Researcher: The target is a bacterial plasmid maintenance system killer protein, or possibly one domain of it. The site lies on its helices and adjoining loops, and the binder is a 93-residue minibinder.

The target sequence is: MIKSFADRDTERLFMGRKSRAIPEQARRRAQVKLAQLNRVESVEELARPPGNRLHKLSGDREGQWSVSINARYRICFLFEDGDAHDVEVTDYH

The starting binder is: RRRRSRRAKEERDKLFSIFEQVLKNNPGVKNPKDIARAIFRAFSKAGIPVTDSDFERFVRLLESVDKDDDKEDFIDDVSLGFFLFVFFLVDEQ

Predicted structure:
């Protein structure tokens, strides 16, 4: 379950509201993937579909996971004991 | 609870196995309704109880995800829509 967001724009996106976190064209896919993240009981369930490109991050984001939204945007999050924390929609840079 | 969660996960995994087989058997299909029909035929053969309302809900989910700009991700978008549909079917009692 999602327990916290890293920023208000991601939280608004999850709530189905207008958000600057992602362009309008990709908003629905982002919301659907956030809904998936909210329902999974283990991080391994996010390996489907393969377009999620589930992987661990390194460097400045070490300890976080990544789920791809499209070529430019991803969801970054910590996953602990069935819960997602500090959920952030951000670009790949 | 943990035991209930494991049983639900096992049920979801079974439905995903059927879905993946349908995709293998229908590799050229790009229409959400055609994929949904093939999946529901496979569910019927497997004795999984689904209704016309379940079919319509699934088609709506597929259409909401499939409308984004990334045409090459059709199979991934269908899989994502199916993932959410399976949670409705299994977890919604």
């Amino acid at each position: 379950m999602i327990k916290s967001f890293a920023d208000r724009d991601t939280e608004r996106l999850f709530m189905g509201r207008k958000s600057r976190a992602i362009p309008e064209q990709a908003r629905r896919r982002a919301q659907v993937k956030l809904a998936q993240l909210n329902r999974v009981e283990s991080v391994e369930e996010l390996a489907r579909p393969p377009g999620n490109r589930l992987h661990k991050l390194s460097g400045d984001r070490e300890g976080q996971w990544s789920v791809s939204i499209n070529a430019r945007y991803r969801i970054c999050f910590l996953f602990e004991d069935g819960d997602a924390h500090d959920v952030e929609v951000t670009d790949y840079h | 609870r943990r035991r209930r969660s494991r049983r639900a996960k096992e049920e979801r995994d079974k439905l995903f196995s059927i879905f993946e087989q349908v995709l293998k058997n229908n590799p050229g299909v790009k229409n959400p309704k055609d994929i949904a029909r093939a999946i529901f035929r496979a569910f019927s053969k497997a004795g999984i109880p689904v209704t016309d309302s379940d079919f319509e809900r699934f088609v709506r989910l597929l259409e909401s995800v499939d409308k984004d700009d990334d045409k090459e991700d059709f199979i991934d978008d269908v899989s994502l829509g199916f993932f959410l549909f399976v949670f409705f079917l299994v977890d919604e009692q």

Modeller: The structures are computed, and each swap's effect is inferred from a model's assessment of the interface, not measured. Each mutant is compared with the template, the best design so far.

Researcher: What about p.Arg12Asn in the binder's first helix, p.Asp68Gln in a loop and p.Asp76Tyr in the fourth helix?

Modeller: The starting binder has no reliable placement, so the old residues have no known partners. This mutant is predicted to bind worse and remains unplaced, leaving no contacts to explain why.

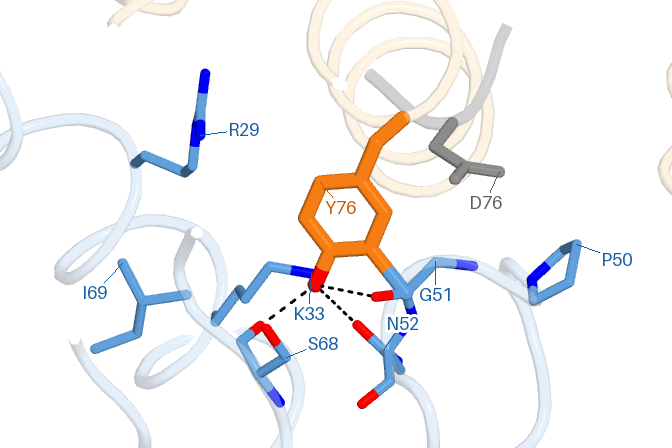
The p.Asp76Tyr swap near target Arg29 and Lys33, with the old side chain gray, the new one orange and target residues blue. The close-ups each come from a single predicted structure, whose polar contacts are dashed; the text goes by what most predictions agree on, which may be fewer bonds.

Researcher: And p.Asp76Tyr with p.Ser5Arg, in the first helix, and p.Asp77Gln, in the fourth?

Modeller: Again the old contacts are unknown. These swaps are expected to hurt, and no convincing complex forms. They make the binder more positive, which may suit an arginine-rich site poorly.

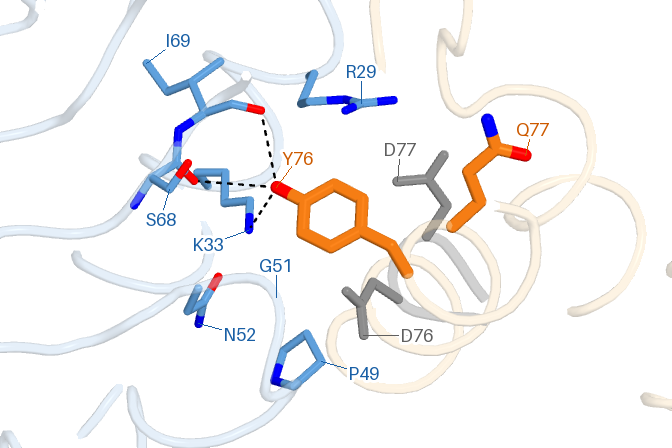
The p.Asp76Tyr and p.Asp77Gln swaps with target Arg29 and Lys33.

Researcher: Suppose p.Glu20Tyr, in the first helix, joins p.Asp68Phe, p.Asp76Lys and the fourth helix's p.Ser79Glu?

Modeller: None of the originals has an established partner. The combination is predicted to impair binding. Placement stays uncertain, and no single swap can be blamed.

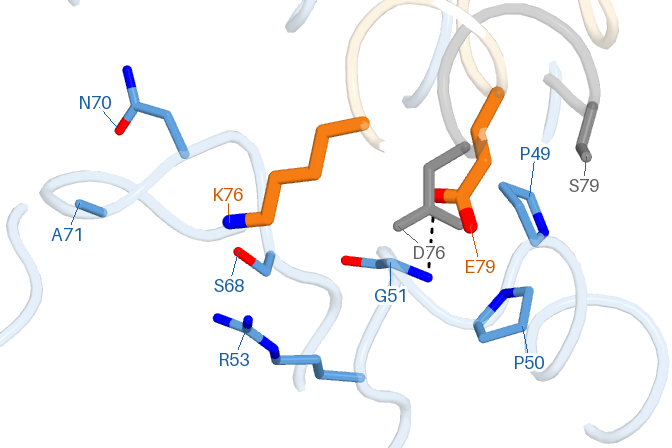
The p.Asp76Lys and p.Ser79Glu swaps with target Pro49, Gly51 and Arg53.

Researcher: What does p.Phe83Trp do alone?

Modeller: Phe83, in the fourth helix, has no assignable contacts. Predicted binding is about the same, and the larger ring brings no settled pose.

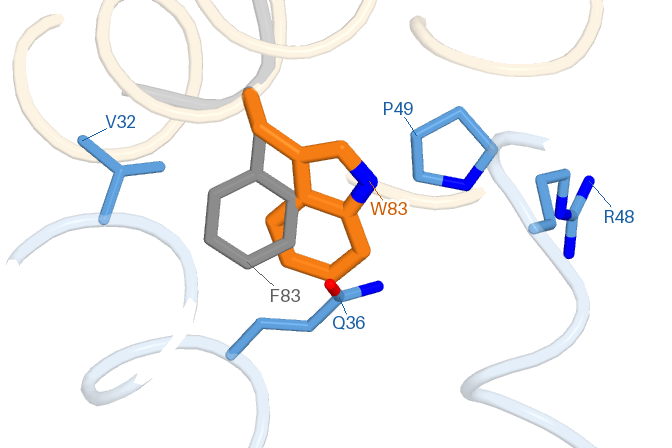
The p.Phe83Trp swap with target Val32, Gln36 and Pro49, the old binder overlaid on the new pose.

Researcher: And p.Glu20Met?

Modeller: What Glu20 touches is unknown. Methionine is expected to make little difference, and the binder still lacks a dependable position.

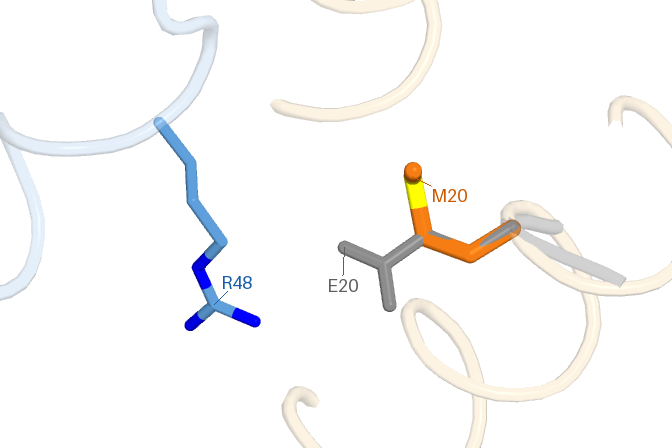
The p.Glu20Met swap with target Arg48.

Researcher: How about p.Glu20Asn, p.Asp76Met and, also in the fourth helix, p.Phe88Gln?

Modeller: With their old partners undefined, this mutant is predicted to bind worse. It too is unplaced. Every mutant that has dropped the acid at 76 has fared worse, though always alongside other swaps.

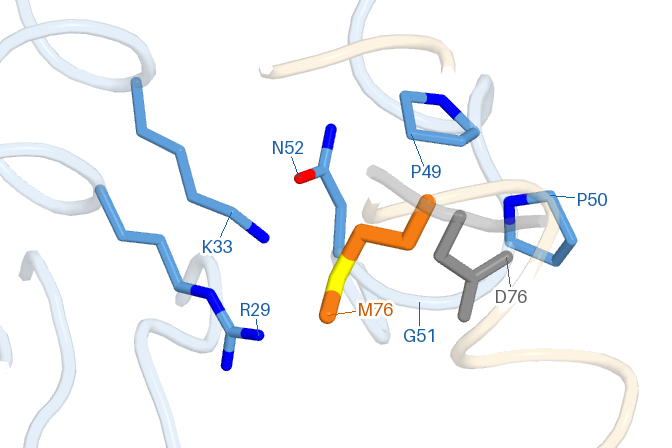
The p.Asp76Met swap with target Arg29 and Lys33.

Researcher: What of p.Ser5Thr, p.Arg12Leu and the loop swap p.Asp70Gly?

Modeller: No contacts can be trusted for the original residues. Binding is predicted to be roughly unchanged, with no clear interface emerging. The starting design remains the template.

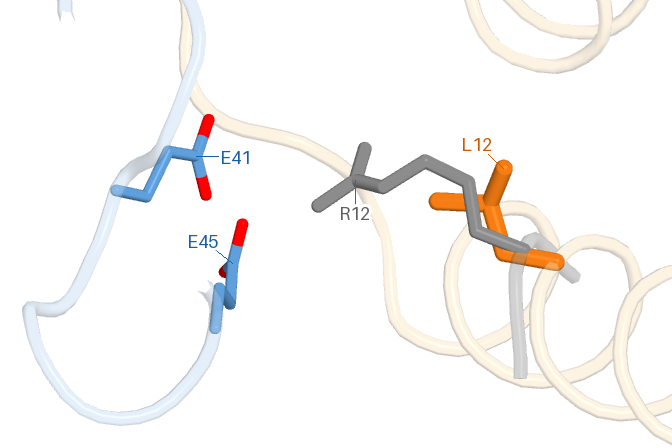
The p.Arg12Leu swap with target Glu41 and Glu45.

Researcher: Take p.Asp13Tyr, in the first helix, with p.Asp76Glu and p.Phe88Asp.

Modeller: These residues also start without known partners. The mutant is predicted to bind better and becomes the template, now with a credible pose. Tyr13 rests against target Arg48. Glu76 forms salt bridges with target Arg29 and Lys33 and lies against Gly51, while Asp88 pairs with target Arg39. Acids meeting basic side chains plausibly anchor the helix, but the swaps share the credit.

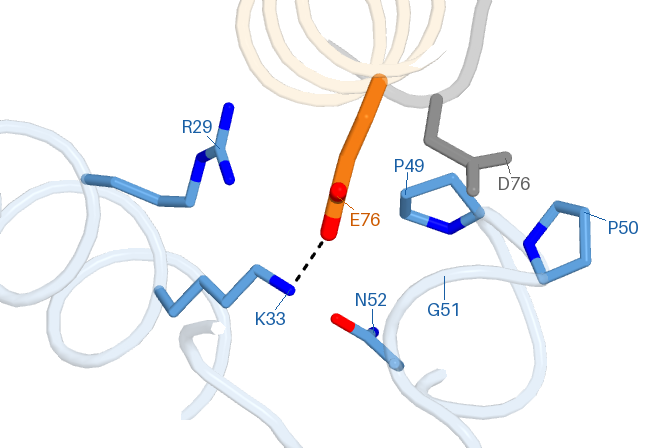
The p.Asp76Glu swap with target Arg29, Lys33 and Gly51.

Researcher: What does p.Phe87Leu do on this template?

Modeller: Phe87, in the fourth helix, leans on target Arg39 and Val40. Leucine is expected to hurt, and the pose becomes uncertain. Perhaps this particular interface depends on the ring's packing.

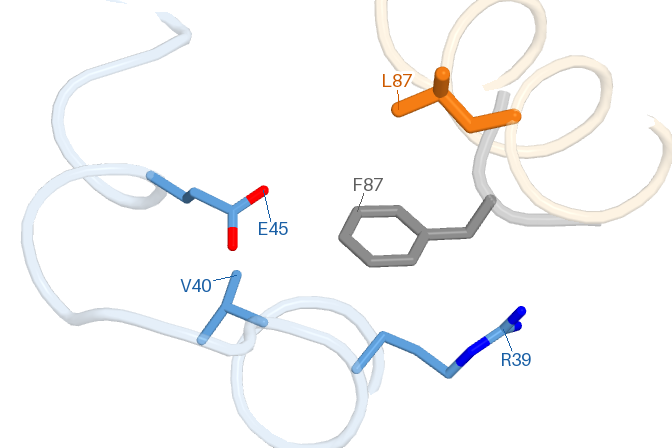
The p.Phe87Leu swap with target Arg39 and Val40, the mutant overlaid on the earlier design's pose.

Researcher: And p.Glu20Tyr with the loop swaps p.Arg1Leu, p.Ser64Ala and p.Asp91Tyr?

Modeller: Arg1 only grazes target Asp81, and Ser64 hydrogen-bonds through its backbone to target Arg28. Glu20 packs and pairs with target Arg48, and Asp91 pairs with Arg39. The mutant is predicted to bind far worse, with no reliable placement. Losing those salt bridges is a likely cause, though neither loss is isolated.

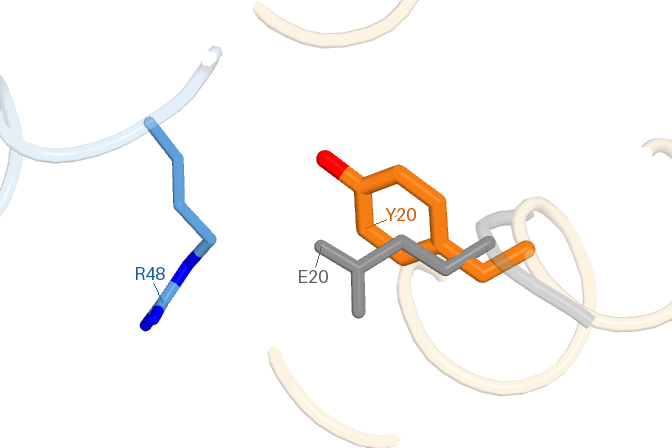
The p.Glu20Tyr swap with target Arg48.

Researcher: What about p.Glu76Tyr by itself?

Modeller: Glu76 bridges to target Arg29 and Lys33, beside Gly51. Tyrosine is predicted to impair binding severely. The defined pose disappears, probably because a neutral ring cannot replace those charge pairs.

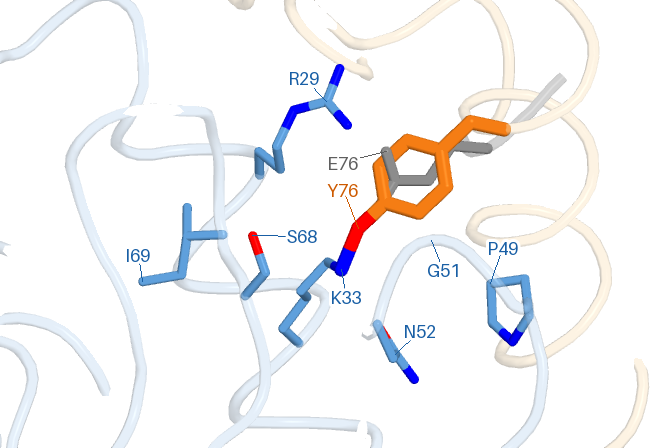
The p.Glu76Tyr swap with target Arg29, Lys33 and Gly51.

Researcher: And p.Glu76Leu?

Modeller: It replaces the same salt-bridging glutamate and is expected to hurt greatly, again leaving the binder unplaced. Leucine is smaller than tyrosine, so missing charge seems a better explanation than excess bulk.

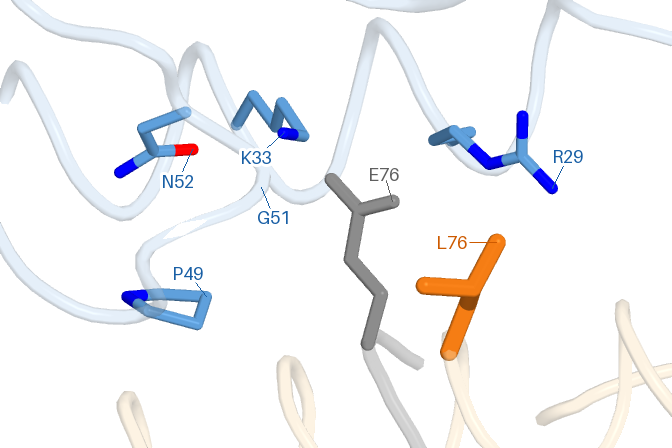
The p.Glu76Leu swap with target Arg29 and Lys33.

Researcher: One helical turn along, how does p.Leu80Asp fare?

Modeller: Leu80 sits against target Val32, Lys33 and Pro49. Aspartate is predicted to improve binding and enters the template. It still touches Val32 and Lys33, but adds a salt bridge to Lys33 and a hydrogen bond to target Gln36. This spot apparently rewards a polar partner more than hydrophobic packing alone. Elsewhere, the binder's Phe16 meets Pro49, Ser17 bonds to Arg48 and Leu84 reaches Gln36, while its Ser64 and Val65 release Arg28 and Val32.

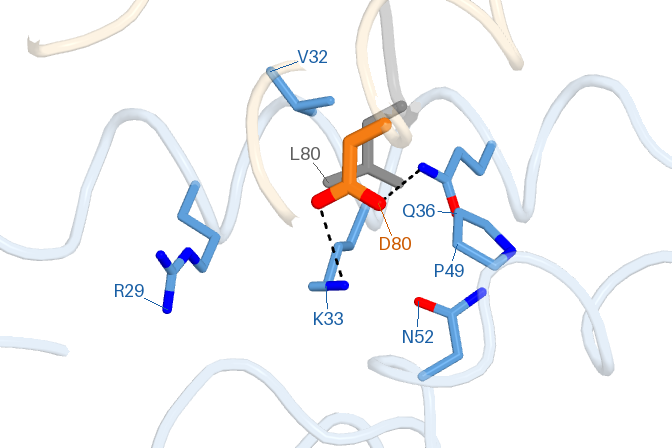
The p.Leu80Asp swap with target Val32, Lys33 and Gln36.

Researcher: What happens with p.Arg12Phe?

Modeller: Arg12 forms a salt bridge with target Glu45. This mutant is predicted to bind worse. The ring merely brushes Glu45 and Arg48, and the binder's Ser17 loses its hydrogen bond. Its Arg4 picks up Glu45, and Val65 and Phe83 gain packing, but that seems not to compensate. The earlier p.Arg12Leu mutant changed little, so the charge may matter only once the binder is seated.

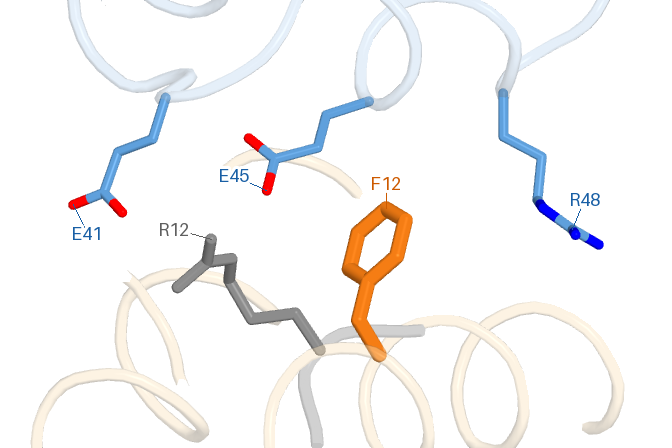
The p.Arg12Phe swap with target Glu45 and Arg48.

Researcher: And p.Phe87Leu on the template that carries Asp80?

Modeller: Phe87 still lies against target Arg39 and Val40. Here the swap is expected to help, and it is kept. Leu87 leaves Val40 but packs against Arg39 and hydrogen-bonds to it through the backbone. The binder's Arg4 gains a salt bridge to target Glu41, Arg12 packs against Glu45 as Lys9 leaves it, and Ser64 regains Arg28. Only Asp80 distinguishes this from the earlier attempt, so its anchoring may let the helix settle with a smaller side chain.

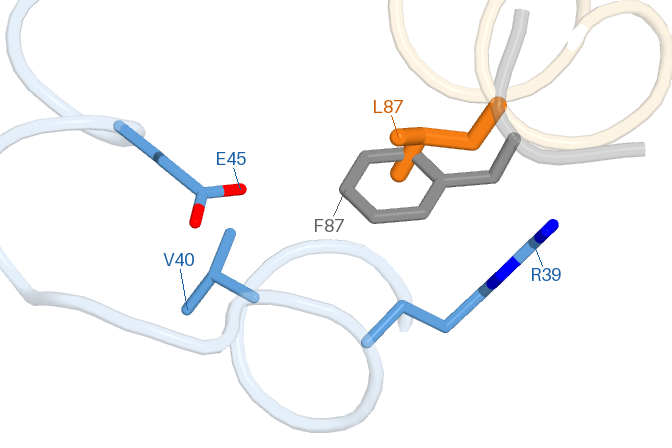
The p.Phe87Leu swap with target Arg39 and Val40.

Researcher: What about p.Glu10Arg in the first helix, p.Arg57Asn in the third, p.Asp69Gln in a loop, and p.Phe83Val?

Modeller: Only Phe83 has lasting contacts, with target Gln36, Val40, Glu45, Arg48 and Pro49. The mutant is predicted to bind better and becomes the template. The pose shifts, with Val83 against target Val32, Gln36 and Pro49, while the other new residues have no steady partners. The binder's Ser5 reaches Glu41, and Lys9 meets Ser42 and Glu45. Its Arg4 gives up hydrogen bonds to Arg39 and Glu41 but escapes the repulsion of Arg39. Valine may allow a closer fit, though its effect is not isolated.

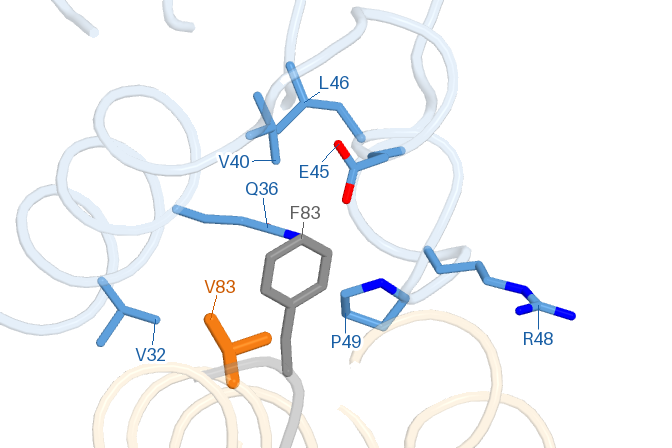
The p.Phe83Val swap with target Val32, Gln36 and Pro49.

Researcher: Which design is best overall?

Modeller: That one. It has a confident modelled interface and is predicted to bind far better than the start.

Its sequence is: RRRRSRRAKRERYKLFSIFEQVLKNNPGVKNPKDIARAIFRAFSKAGIPVTDSDFENFVRLLESVDKDQDKEDFIEDVSDGFVLFVLDLVDEQ

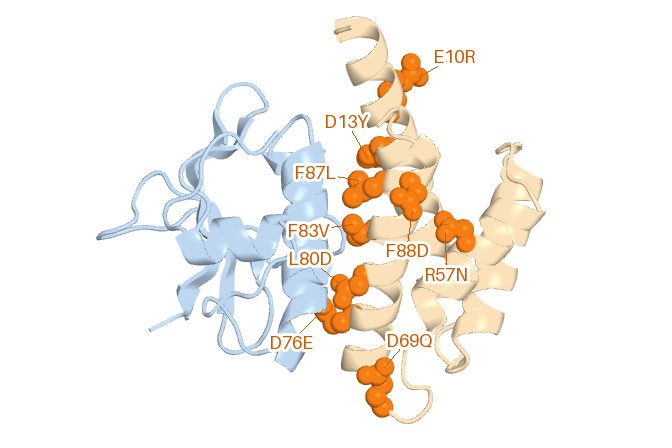
The final complex, with the target pale blue, the binder pale orange and side chains differing from the start as orange spheres.

Researcher: So what does this target want from a binder?

Modeller: The predictions favor acids facing its basic residues. The binder's Asp77 and Asp80 serve target Arg29, with Asp80 also pairing with Lys33. Glu20 serves Arg48, Glu72 serves Arg53 and Asp91 serves Arg39. The target's acidic patch takes the reverse, with Lys9 against Glu44 and Arg12 against Glu45.

For packing, they favor the binder's Tyr13 and Phe16 along target Arg48, and aliphatic Val83, Leu84 and Leu87 over the surface formed by Val32, Ala35, Gln36, Arg39 and Pro49. Leucine at 87 is favored only with Asp80 present.

They disfavor trading salt-bridging residues for hydrophobic ones, as at binder position 12 and especially 76. Glu76 makes no steady contact in the final pose, yet every mutant without an acid there is predicted to bind worse.